The starting design was an antibody Fv set against a putative XRE-family transcriptional regulator from Paenibacillus. Every structure and effect described here was predicted by computation, and none rests on a binding measurement.

Target sequence: MLEWMLRSVMAQRGIWSGAALARLLQEKADYRLSAASISALLSDRPKQMKVETLDALCTALECTPSDLWVHTPTPSKIKEA

Starting design: VH: QVQLQESGAELVRPGASVKLSCKASGYTFTKYAMNWVKQRPGQGLEWIGNINPDLIIVNYNQKFKDKATLTVDKSSNTAYIQLSSPTSEDSAVYYCTRGDIYDYYWGQGTTLTVSA VL: DIQLTQSPALMSASPGEKVTMTCSASSSIKGIYWYQQKPRSSPKPWIYLTSNLQSGVPARFSGSGSGTSYSLTISSMEAEDAATYYCQQHESPPVTFGGGTKLELK

Folding the sequences together gives this model.
Amino acid sequence: MLEWMLRSVMAQRGIWSGAALARLLQEKADYRLSAASISALLSDRPKQMKVETLDALCTALECTPSDLWVHTPTPSKIKEA
Amino acid sequence: QVQLQESGAELVRPGASVKLSCKASGYTFTKYAMNWVKQRPGQGLEWIGNINPDLIIVNYNQKFKDKATLTVDKSSNTAYIQLSSPTSEDSAVYYCTRGDIYDYYWGQGTTLTVSA
Amino acid sequence: DIQLTQSPALMSASPGEKVTMTCSASSSIKGIYWYQQKPRSSPKPWIYLTSNLQSGVPARFSGSGSGTSYSLTISSMEAEDAATYYCQQHESPPVTFGGGTKLELK
């Protein structure tokens, strides 16, 4: 399972608002997202996303993709005993 | 290796402004917000606020908005908390702390004693 | 503000006993962090993202929960586990901590 950790990564940079995230994306990554797109990223786990959006978020927040998408392995269908 | 070195214990009189420091090393100082946490003797932990050194964004717990002022000196990788008009209720250990999704790194704490 | 309420405030356990303590949030959150603190020491990160043990934390510790209800469990109490445990959230400002659960060795 992948958990979406954007709000936690933002909190560690002292950022909790969409406006602050938009500013950081512009200043650090020269990247623009609509207010609706930012709100969606903050509200829900995205079901899909552009690679360039993920790259821009990592650049702006100075983190890695694995900091934003935290993986816990999906339980195997193979019975263990 | 991330290290947060706090200034030494302080004994002050009520009303005498005091400024505590936290020197960071082992990471890019501007990448993370520095948090300050208060712990009174025998009491729990209270978040005072944090400051992002790069964006100069300061967030305060409303309880401390009129008590604490958070600043940084980027050239020395040092964060500061200034306490205005200290009273006995401000006597506590003050921690600086910086986190990510896996770890929080804590300073050793600075004991502030406000006495008559 | 999201309030975290820890229960019980104080408990004791003999070596080998199972220990469970709780952290309740005033509104739904995505996860919490646990800290262990011993006297005259800074808090130590213990469990991150609800259920993940920090490096060096013994396997007898576990964390669970979701929404507004979270817990920390020690499967078999050991003397070194006597400490105060705090939960924390940073999802919504202000960052808040629970009031702590002091665990004593009986």
């Amino acid at each position: 399972m992948l958990e979406w950790m954007l709000r936690s990564v933002m909190a560690q940079r002292g950022i909790w608002s969409g406006a602050a995230l938009a500013r950081l994306l512009q200043e650090k990554a020269d990247y623009r997202l609509s207010a609706a797109s930012i709100s969606a990223l903050l509200s829900d786990r995205p079901k899909q996303m552009k690679v360039e959006t993920l790259d821009a978020l990592c650049t702006a927040l100075e983190c890695t993709p694995s900091d934003l998408w935290v993986h816990t392995p999906t339980p195997s269908k193979i019975k263990e005993a | 290796q991330v290290q947060l070195q706090e200034s030494g214990a302080e004994l002050v009189r009520p009303g005498a402004s005091v400024k505590l420091s936290c020197k960071a090393s082992g990471y890019t100082f501007t990448k993370y917000a520095m948090n300050w946490v208060k712990q009174r003797p025998g009491q729990g932990l209270e978040w005072i606020g944090n400051i992002n050194p790069d964006l100069i964004i300061v967030n305060y717990n409303q309880k401390f908005k009129d008590k604490a002022t958070l600043t940084v000196d980027k050239s020395s990788n040092t964060a500061y908390i200034q306490l205005s008009s200290p009273t006995s209720e401000d006597s506590a250990v003050y921690y600086c702390t910086r986190g990510d999704i896996y770890d929080y790194y804590w300073g050793q704490g600075t004991t502030l004693t406000v006495s008559a | 503000d999201i309030q975290l309420t820890q229960s019980p405030a104080l408990m004791s356990a003999s070596p080998g006993e199972k220990v469970t303590m709780t952290c309740s949030a005033s509104s739904s959150i995505k996860g919490i962090y646990w800290y262990q603190q011993k006297p005259r020491s800074s808090p130590k990160p213990w469990i991150y993202l609800t259920s993940n043990l920090q490096s060096g934390v013994p396997a007898r510790f576990s964390g669970s929960g979701s929404g507004t209800s979270y817990s920390l469990t020690i499967s078999s109490m050991e003397a070194e586990d006597a400490a105060t445990y705090y939960c924390q959230q940073h999802e919504s400002p202000p960052v808040t901590f629970g009031g702590g659960t002091k665990l004593e060795l009986k």

HC and LC mark residues of the binder's heavy and light chains, numbered sequentially along each chain. Residues without either mark belong to the target.

The Fv sat over the target helix bearing Arg7, Ser8, Gln12 and Arg13, and over the loop that follows it. CDR-H1 lay against Arg13, CDR-H2 reached Leu24 and Lys28 on a neighboring helix, and CDR-L3 met Arg7, Ser8 and Gln12. HC Trp47, HC Asn59, LC Pro93 and LC Val95 surrounded the loop residue Trp16.

## Candidate 1: HC Y102R

In CDR-H3, HC Tyr102 only grazed Ser66, Asp67 and Val70. Its substitution by arginine was predicted to be tolerated, and the parent sequence, the best design so far, stayed unchanged. The arginine brushed Val70 without pairing with Asp67, and LC His90 lost its hydrogen bond to Gln12. This peripheral position probably contributed little with either side chain.

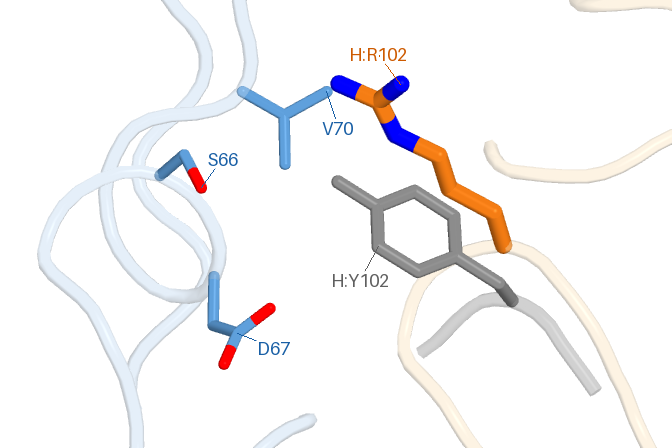
HC Y102R is shown near Ser66, Asp67 and Val70, with the old side chain gray, the new one orange and target residues blue. These views use one predicted model apiece and draw its polar contacts as dashes; the text goes by what most predictions agree on, which may be fewer bonds.

## Candidate 2: HC A33G and D54W

HC Ala33 in CDR-H1 rested against Arg13 and shared a backbone hydrogen bond with Gln12, while HC Asp54 in CDR-H2 formed a salt bridge with Lys28. The candidate ranked about level with the parent sequence and was not kept. HC Trp54 lay across Leu24, Glu27 and Lys28 and hydrogen-bonded to Glu27. HC Gly33 kept the backbone bond but lost the Arg13 packing, so a gain and a loss may have cancelled.

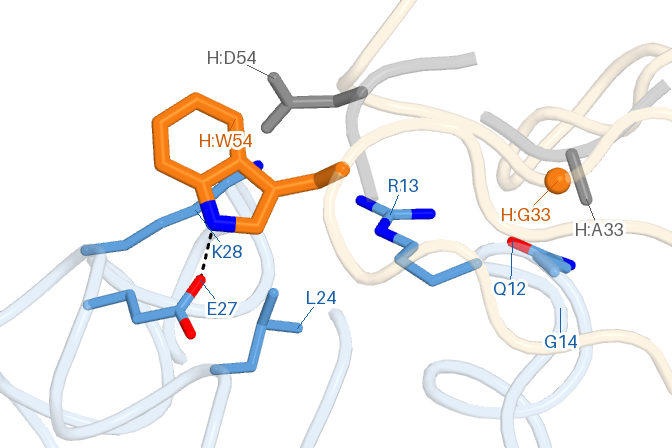
HC D54W and A33G are shown with Gln12, Arg13, Leu24, Glu27 and Lys28.

## Candidate 3: HC N50G, HC Y104E and LC E91S

HC Asn50 lightly touched Ala11, Gly14 and Trp16, HC Tyr104 packed and hydrogen-bonded with Gln12, and LC Glu91 formed a salt bridge with Arg7. Together the substitutions were predicted to be severely damaging and were discarded. The complex could not be modelled reliably, leaving no new contacts to interpret. Serine cannot replace the charge pair with Arg7, but no single substitution could be blamed.

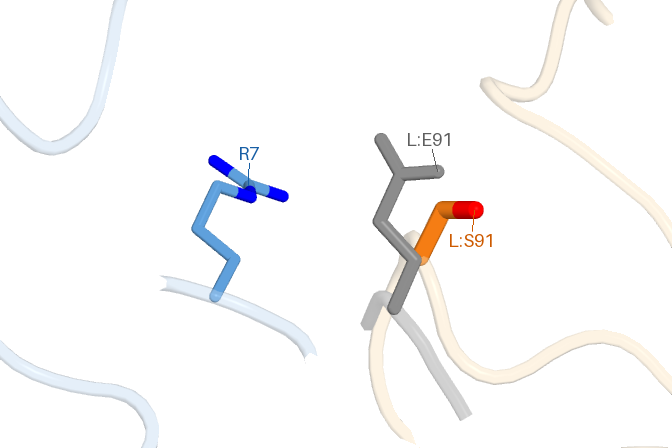
LC E91S is shown beside Arg7, with the variant laid onto the earlier design's pose.

## Candidate 4: HC Y102R, LC K30R and LC G31F

HC Tyr102 skimmed the target around Asp67, and LC Lys30 and LC Gly31 in CDR-L1 had no steady contact. This combination ranked better and became the parent sequence. LC Arg30 hydrogen-bonded to the Trp4 backbone, despite lying near the like charge of Arg7, and LC Phe31 covered Glu3 and Met5. LC Glu91 added hydrogen bonds to Ser8, while HC Arg102 only brushed Val70 and His71. Since HC Y102R alone had been neutral, the gain probably came from CDR-L1 engaging the target's N-terminal segment.

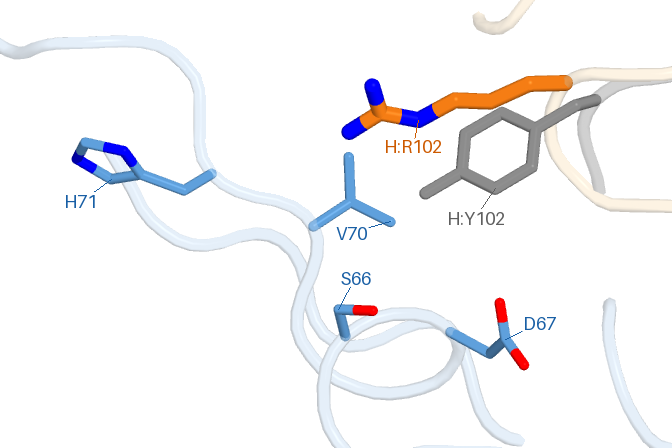
HC Y102R is shown with Ser66, Asp67, Val70 and His71.

## Candidate 5: LC F31V and H90R

LC Phe31 covered Glu3 and Met5. LC His90, in CDR-L3, packed and hydrogen-bonded with Ser8 and bonded to Trp16 through its backbone. The pair was predicted to be harmful and was dropped. LC Val31 merely grazed Ser8, and LC Arg90 kept only the backbone bond. LC Arg30 traded Trp4 for Ser43, and LC Glu91 lost its Ser8 bonds. Valine was plausibly too short to reach Met5, although this candidate did not separate the substitutions.

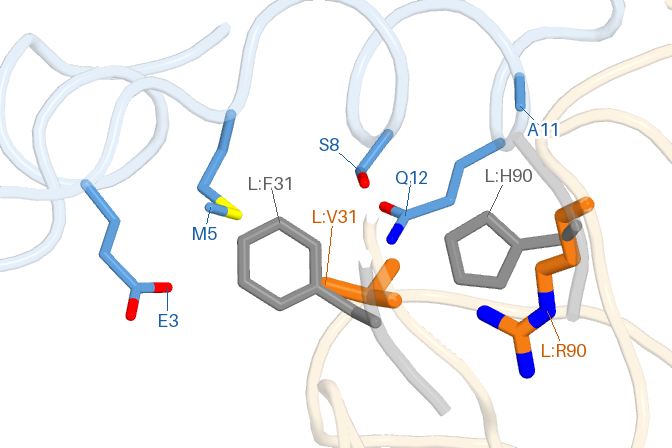
LC H90R and F31V are shown with Glu3, Met5, Ser8, Ala11 and Gln12.

## Candidate 6: LC H90R and S92T

LC His90 again started from its contacts with Ser8 and Trp16, and LC Ser92 sat at the edge of Trp16. These substitutions were predicted to be advantageous, and both entered the parent sequence. LC Arg90 only lightly touched Ala11, Gln12 and Trp16, and LC Thr92 remained marginal, so their own contacts did not explain the gain. A new salt bridge between LC Arg30 and Glu3 may have contributed. In hindsight, LC F31V was the likelier liability in candidate 5.

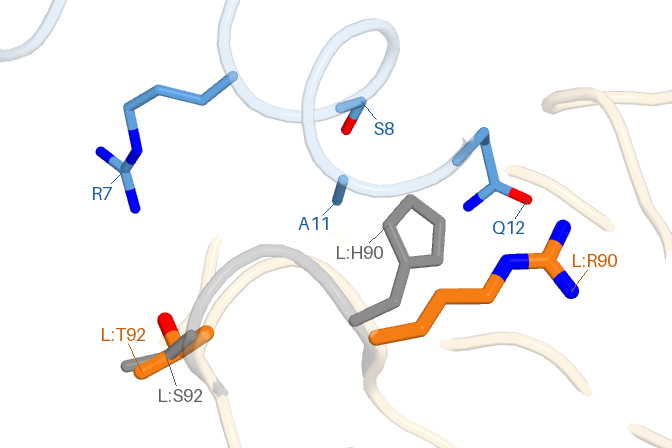
LC H90R and S92T are shown with Arg7, Ser8, Ala11 and Gln12.

## Candidate 7: HC A33G

HC Ala33 held its methyl group against Arg13 and its backbone against that of Gln12. With glycine there, the candidate ranked worse and was set aside. The backbone bond survived, but the Arg13 packing disappeared, and new CDR-H2 contacts with Ala20 and Arg23 did not compensate. The methyl probably filled a small space while restraining the backbone.

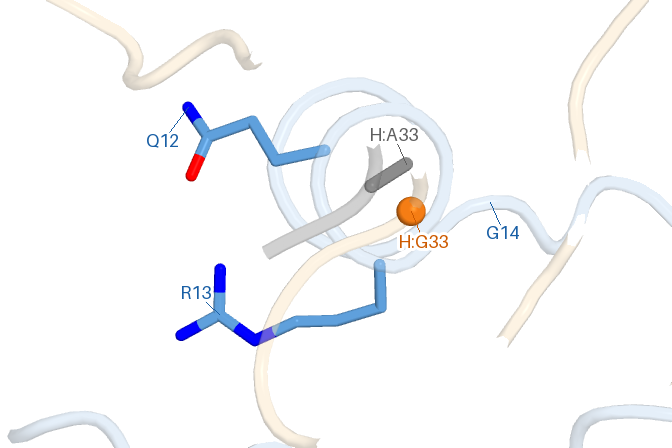
HC A33G is shown with Gln12, Arg13 and Gly14.

## Candidate 8: HC A33S

This substitution added a hydroxyl to HC Ala33 where it met Gln12 and Arg13. It ranked far worse, and alanine was retained. HC Ser33 preserved the original contacts and even hydrogen-bonded to the Arg13 backbone, though LC Arg30 lost its salt bridge with Glu3. The contacts hardly explained so large a drop. One possibility is that burying a polar group in a snug site cost more than the new bond returned.

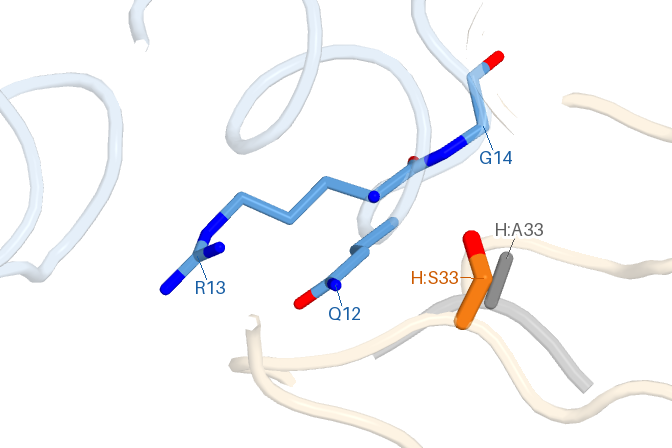
HC A33S is shown with Gln12, Arg13 and Gly14.

## Candidate 9: HC N52Y

HC Asn52 in CDR-H2 hydrogen-bonded to the Arg13 backbone. Tyrosine was predicted to be damaging and was not adopted. Its ring lay against Arg13 and Ile15, but the hydrogen bond was gone. Added packing apparently could not replace a short amide suited to the target's main chain.

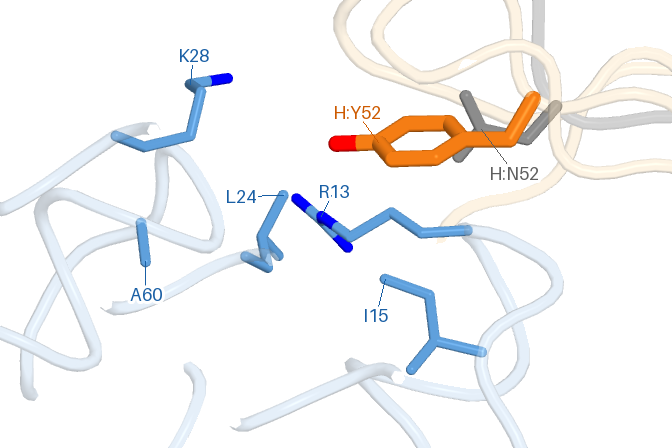
HC N52Y is shown with Arg13, Ile15, Leu24 and Lys28.

## Candidate 10: LC R30Q

LC Arg30 paired with Glu3 and bonded to the Trp4 backbone, close to Arg7. The glutamine candidate ranked below the parent sequence, which stood. LC Gln30 hydrogen-bonded to both Glu3 and Trp4, but the salt bridge was lost, as were the bonds from LC Glu91 to Ser8. Attraction to Glu3 seemed to outweigh any repulsion from Arg7.

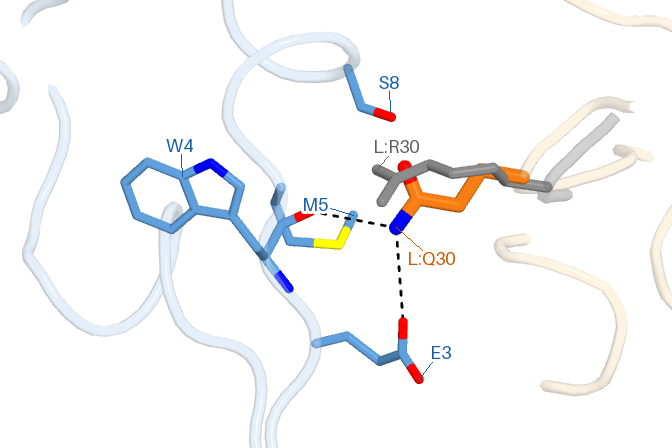
LC R30Q is shown with Glu3, Trp4, Met5 and Ser8.

## Candidate 11: HC D54S

HC Asp54 formed a salt bridge with Lys28 but also lay near the negative charge of Glu62. Serine was predicted to be harmless, though without a benefit to carry forward. It made only a faint contact with Lys28. The salt bridge was probably worth little, perhaps because repulsion from Glu62 offset it.

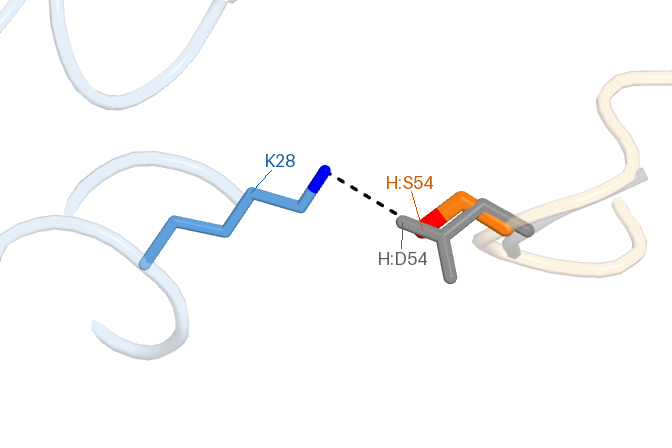
HC D54S is shown beside Lys28.

## Candidate 12: HC A33S, LC F31W and LC E91D

HC Ala33 adjoined Gln12 and Arg13, and LC Phe31 covered Glu3 and Met5. LC Glu91 paired with Arg7 and hydrogen-bonded to Ser8 and Trp16. The set was predicted to be very harmful and was rejected. HC Ser33 lost the backbone-to-backbone bond with Gln12, while LC Trp31 kept the contacts of phenylalanine. The shorter LC Asp91 held Ser8 but lost Arg7 and Trp16. HC A33S had ranked far worse alone and could account for the result, leaving the LC substitutions unresolved.

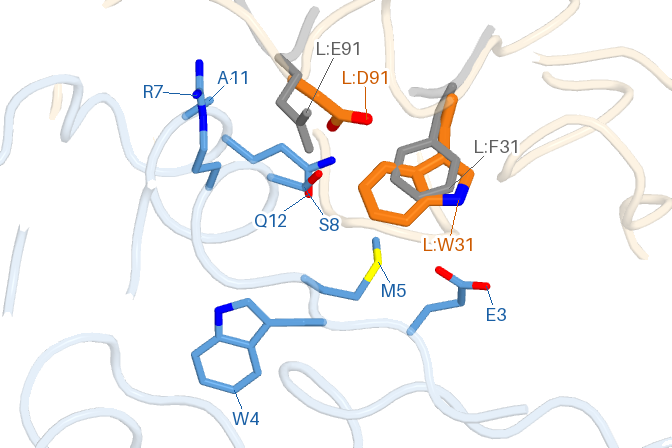
LC E91D and F31W are shown with Glu3, Met5, Arg7 and Ser8.

## Candidate 13: LC R90D and T92S

LC Arg90 made glancing contact with Ala11, Gln12 and Trp16, and LC Thr92 with Trp16. The candidate ranked far worse and went no further. LC Asp90 lay against Ala11 and bonded to Trp16 through its backbone, while LC Ser92 stayed peripheral. The salt bridge from LC Arg30 to Glu3 disappeared, along with packing by HC Asn50 on Trp16. Because earlier parents had carried serine, the likelier cause was a carboxylate placed against uncharged residues and next to LC Glu91.

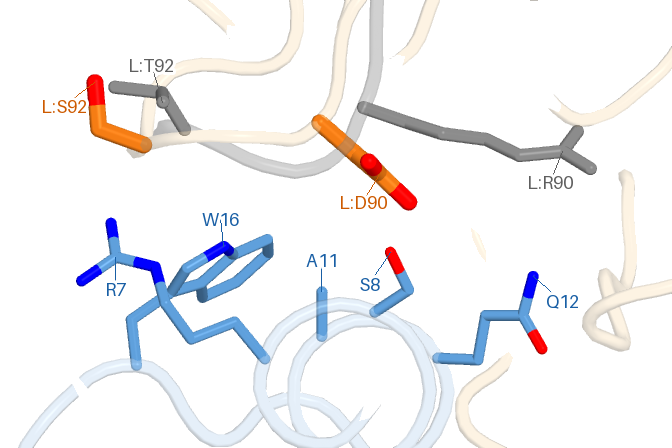
LC R90D and T92S are shown with Ser8, Ala11, Gln12 and Trp16.

## Candidate 14: HC Y104N and LC L49I

By this stage HC Tyr104 only grazed Gln12, while LC Leu49 in CDR-L2 rested on Met5. The pair was predicted to be tolerated, and the parent sequence remained as it was. HC Asn104 made no steady contact, and LC Ile49 preserved the Met5 packing. Removing a marginal contact and exchanging similar aliphatic side chains presumably changed little.

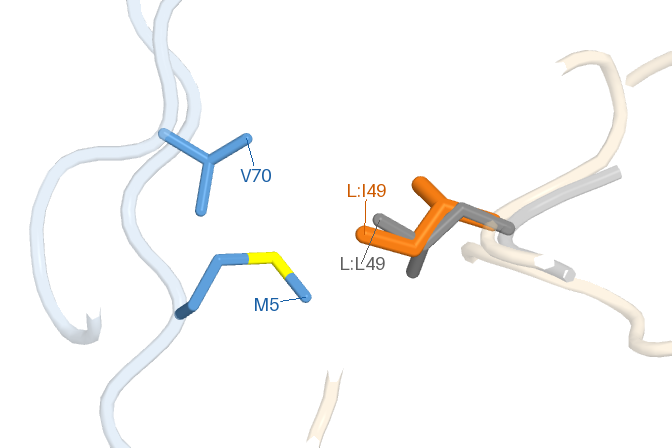
LC L49I is shown with Met5 and Val70.

## Candidate 15: LC R90Y and E91L

LC Arg90 lay loosely by Ala11, Gln12 and Trp16, whereas LC Glu91 engaged Arg7, Ser8 and Trp16 closely. This candidate ranked worse and was not retained. LC Tyr90 fitted against Ser8, Ala11 and Gln12 and hydrogen-bonded to Gln12. LC Leu91 kept the packing and backbone bond but lost the Arg7 salt bridge and the Ser8 bonds. Those polar losses probably outweighed the added surface, though neither substitution was tested alone.

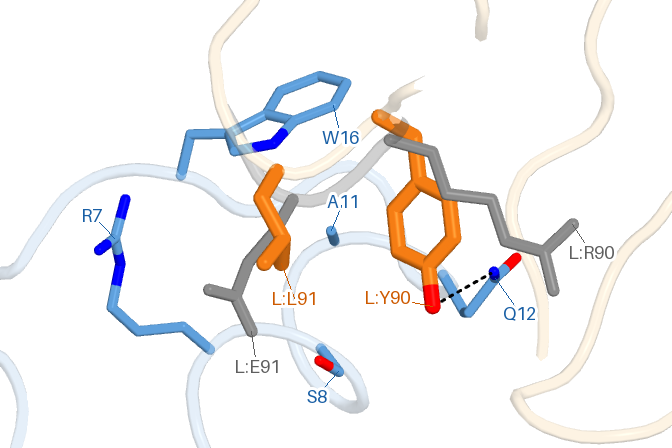
LC E91L and R90Y are shown with Arg7, Ser8, Ala11, Gln12 and Trp16.

## Candidate 16: HC N52E

The substitution put an acid in place of HC Asn52, the hydrogen-bond partner of the Arg13 backbone. It was predicted to be harmful, so asparagine stayed. HC Glu52 and HC Asp54 both formed salt bridges with Arg13, yet the original bond was lost. Tyrosine had fared similarly, suggesting that the backbone bond mattered more than contact with the arginine side chain.

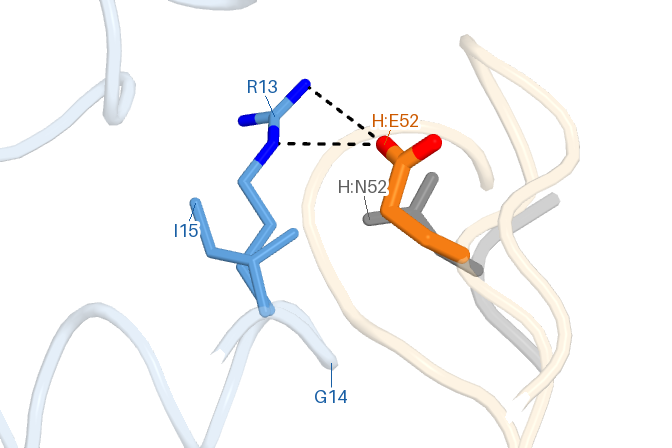
HC N52E is shown with Arg13, Gly14 and Ile15.

## Candidate 17: HC D54Y

HC Asp54 sat between attraction to Lys28 and repulsion from Glu62. Tyrosine was predicted to be helpful and was carried forward. Its ring lay against Leu24 and Lys28, and it hydrogen-bonded to Glu27, while LC Arg90 gained a bond to Gln12. Serine had removed the charge without benefit, so the gain probably came from aromatic coverage of this helix. Tryptophan had made similar contacts in candidate 2, where HC A33G may have masked an advantage.

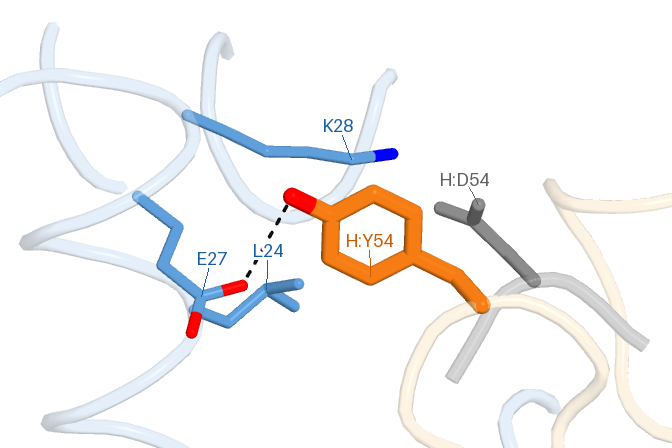
HC D54Y is shown with Leu24, Glu27 and Lys28.

## The resulting design

Candidate 17 was the best overall. It carried HC D54Y and Y102R with LC K30R, G31F, H90R and S92T, ranked far better than the starting design, and had a confidently predicted interface.

Final sequence: VH: QVQLQESGAELVRPGASVKLSCKASGYTFTKYAMNWVKQRPGQGLEWIGNINPYLIIVNYNQKFKDKATLTVDKSSNTAYIQLSSPTSEDSAVYYCTRGDIRDYYWGQGTTLTVSA VL: DIQLTQSPALMSASPGEKVTMTCSASSSIRFIYWYQQKPRSSPKPWIYLTSNLQSGVPARFSGSGSGTSYSLTISSMEAEDAATYYCQQRETPPVTFGGGTKLELK

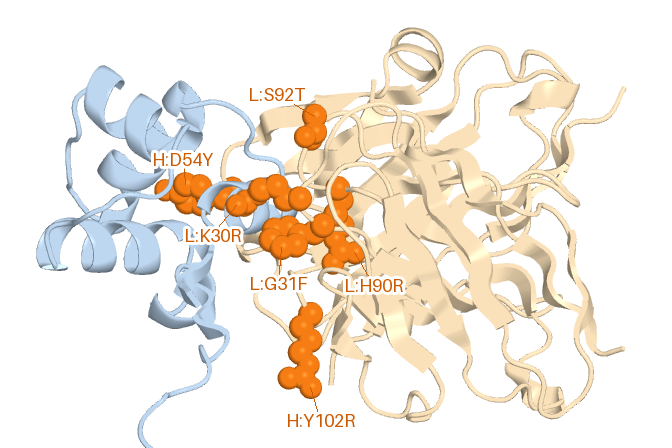
The final complex is shown with the target pale blue, the binder pale orange and side chains that differ from the start as orange spheres.

## What the predictions favored

Around Gln12 and Arg13, the predictions favored small residues that meet the target's backbone: alanine at HC 33 and asparagine at HC 52. Glycine or serine at the former, and tyrosine or glutamate at the latter, were changes to avoid, even when they added contacts. Trp16 stayed surrounded by HC Trp47, HC Asn59, LC Pro93 and LC Val95, which were never varied.

At the edges, the preferred side chains were long or aromatic: arginine at LC 30 for Glu3 and Trp4, phenylalanine at LC 31 over Met5, and tyrosine at HC 54 along Leu24, Glu27 and Lys28. In CDR-L3, the better designs combined glutamate at LC 91, reaching Arg7 and Ser8, with arginine at LC 90 and threonine at LC 92. Candidates with valine at LC 31, an acid at LC 90 or no glutamate at LC 91 ranked worse, always alongside other substitutions. HC 102, HC 104 and LC 49 appeared more permissive.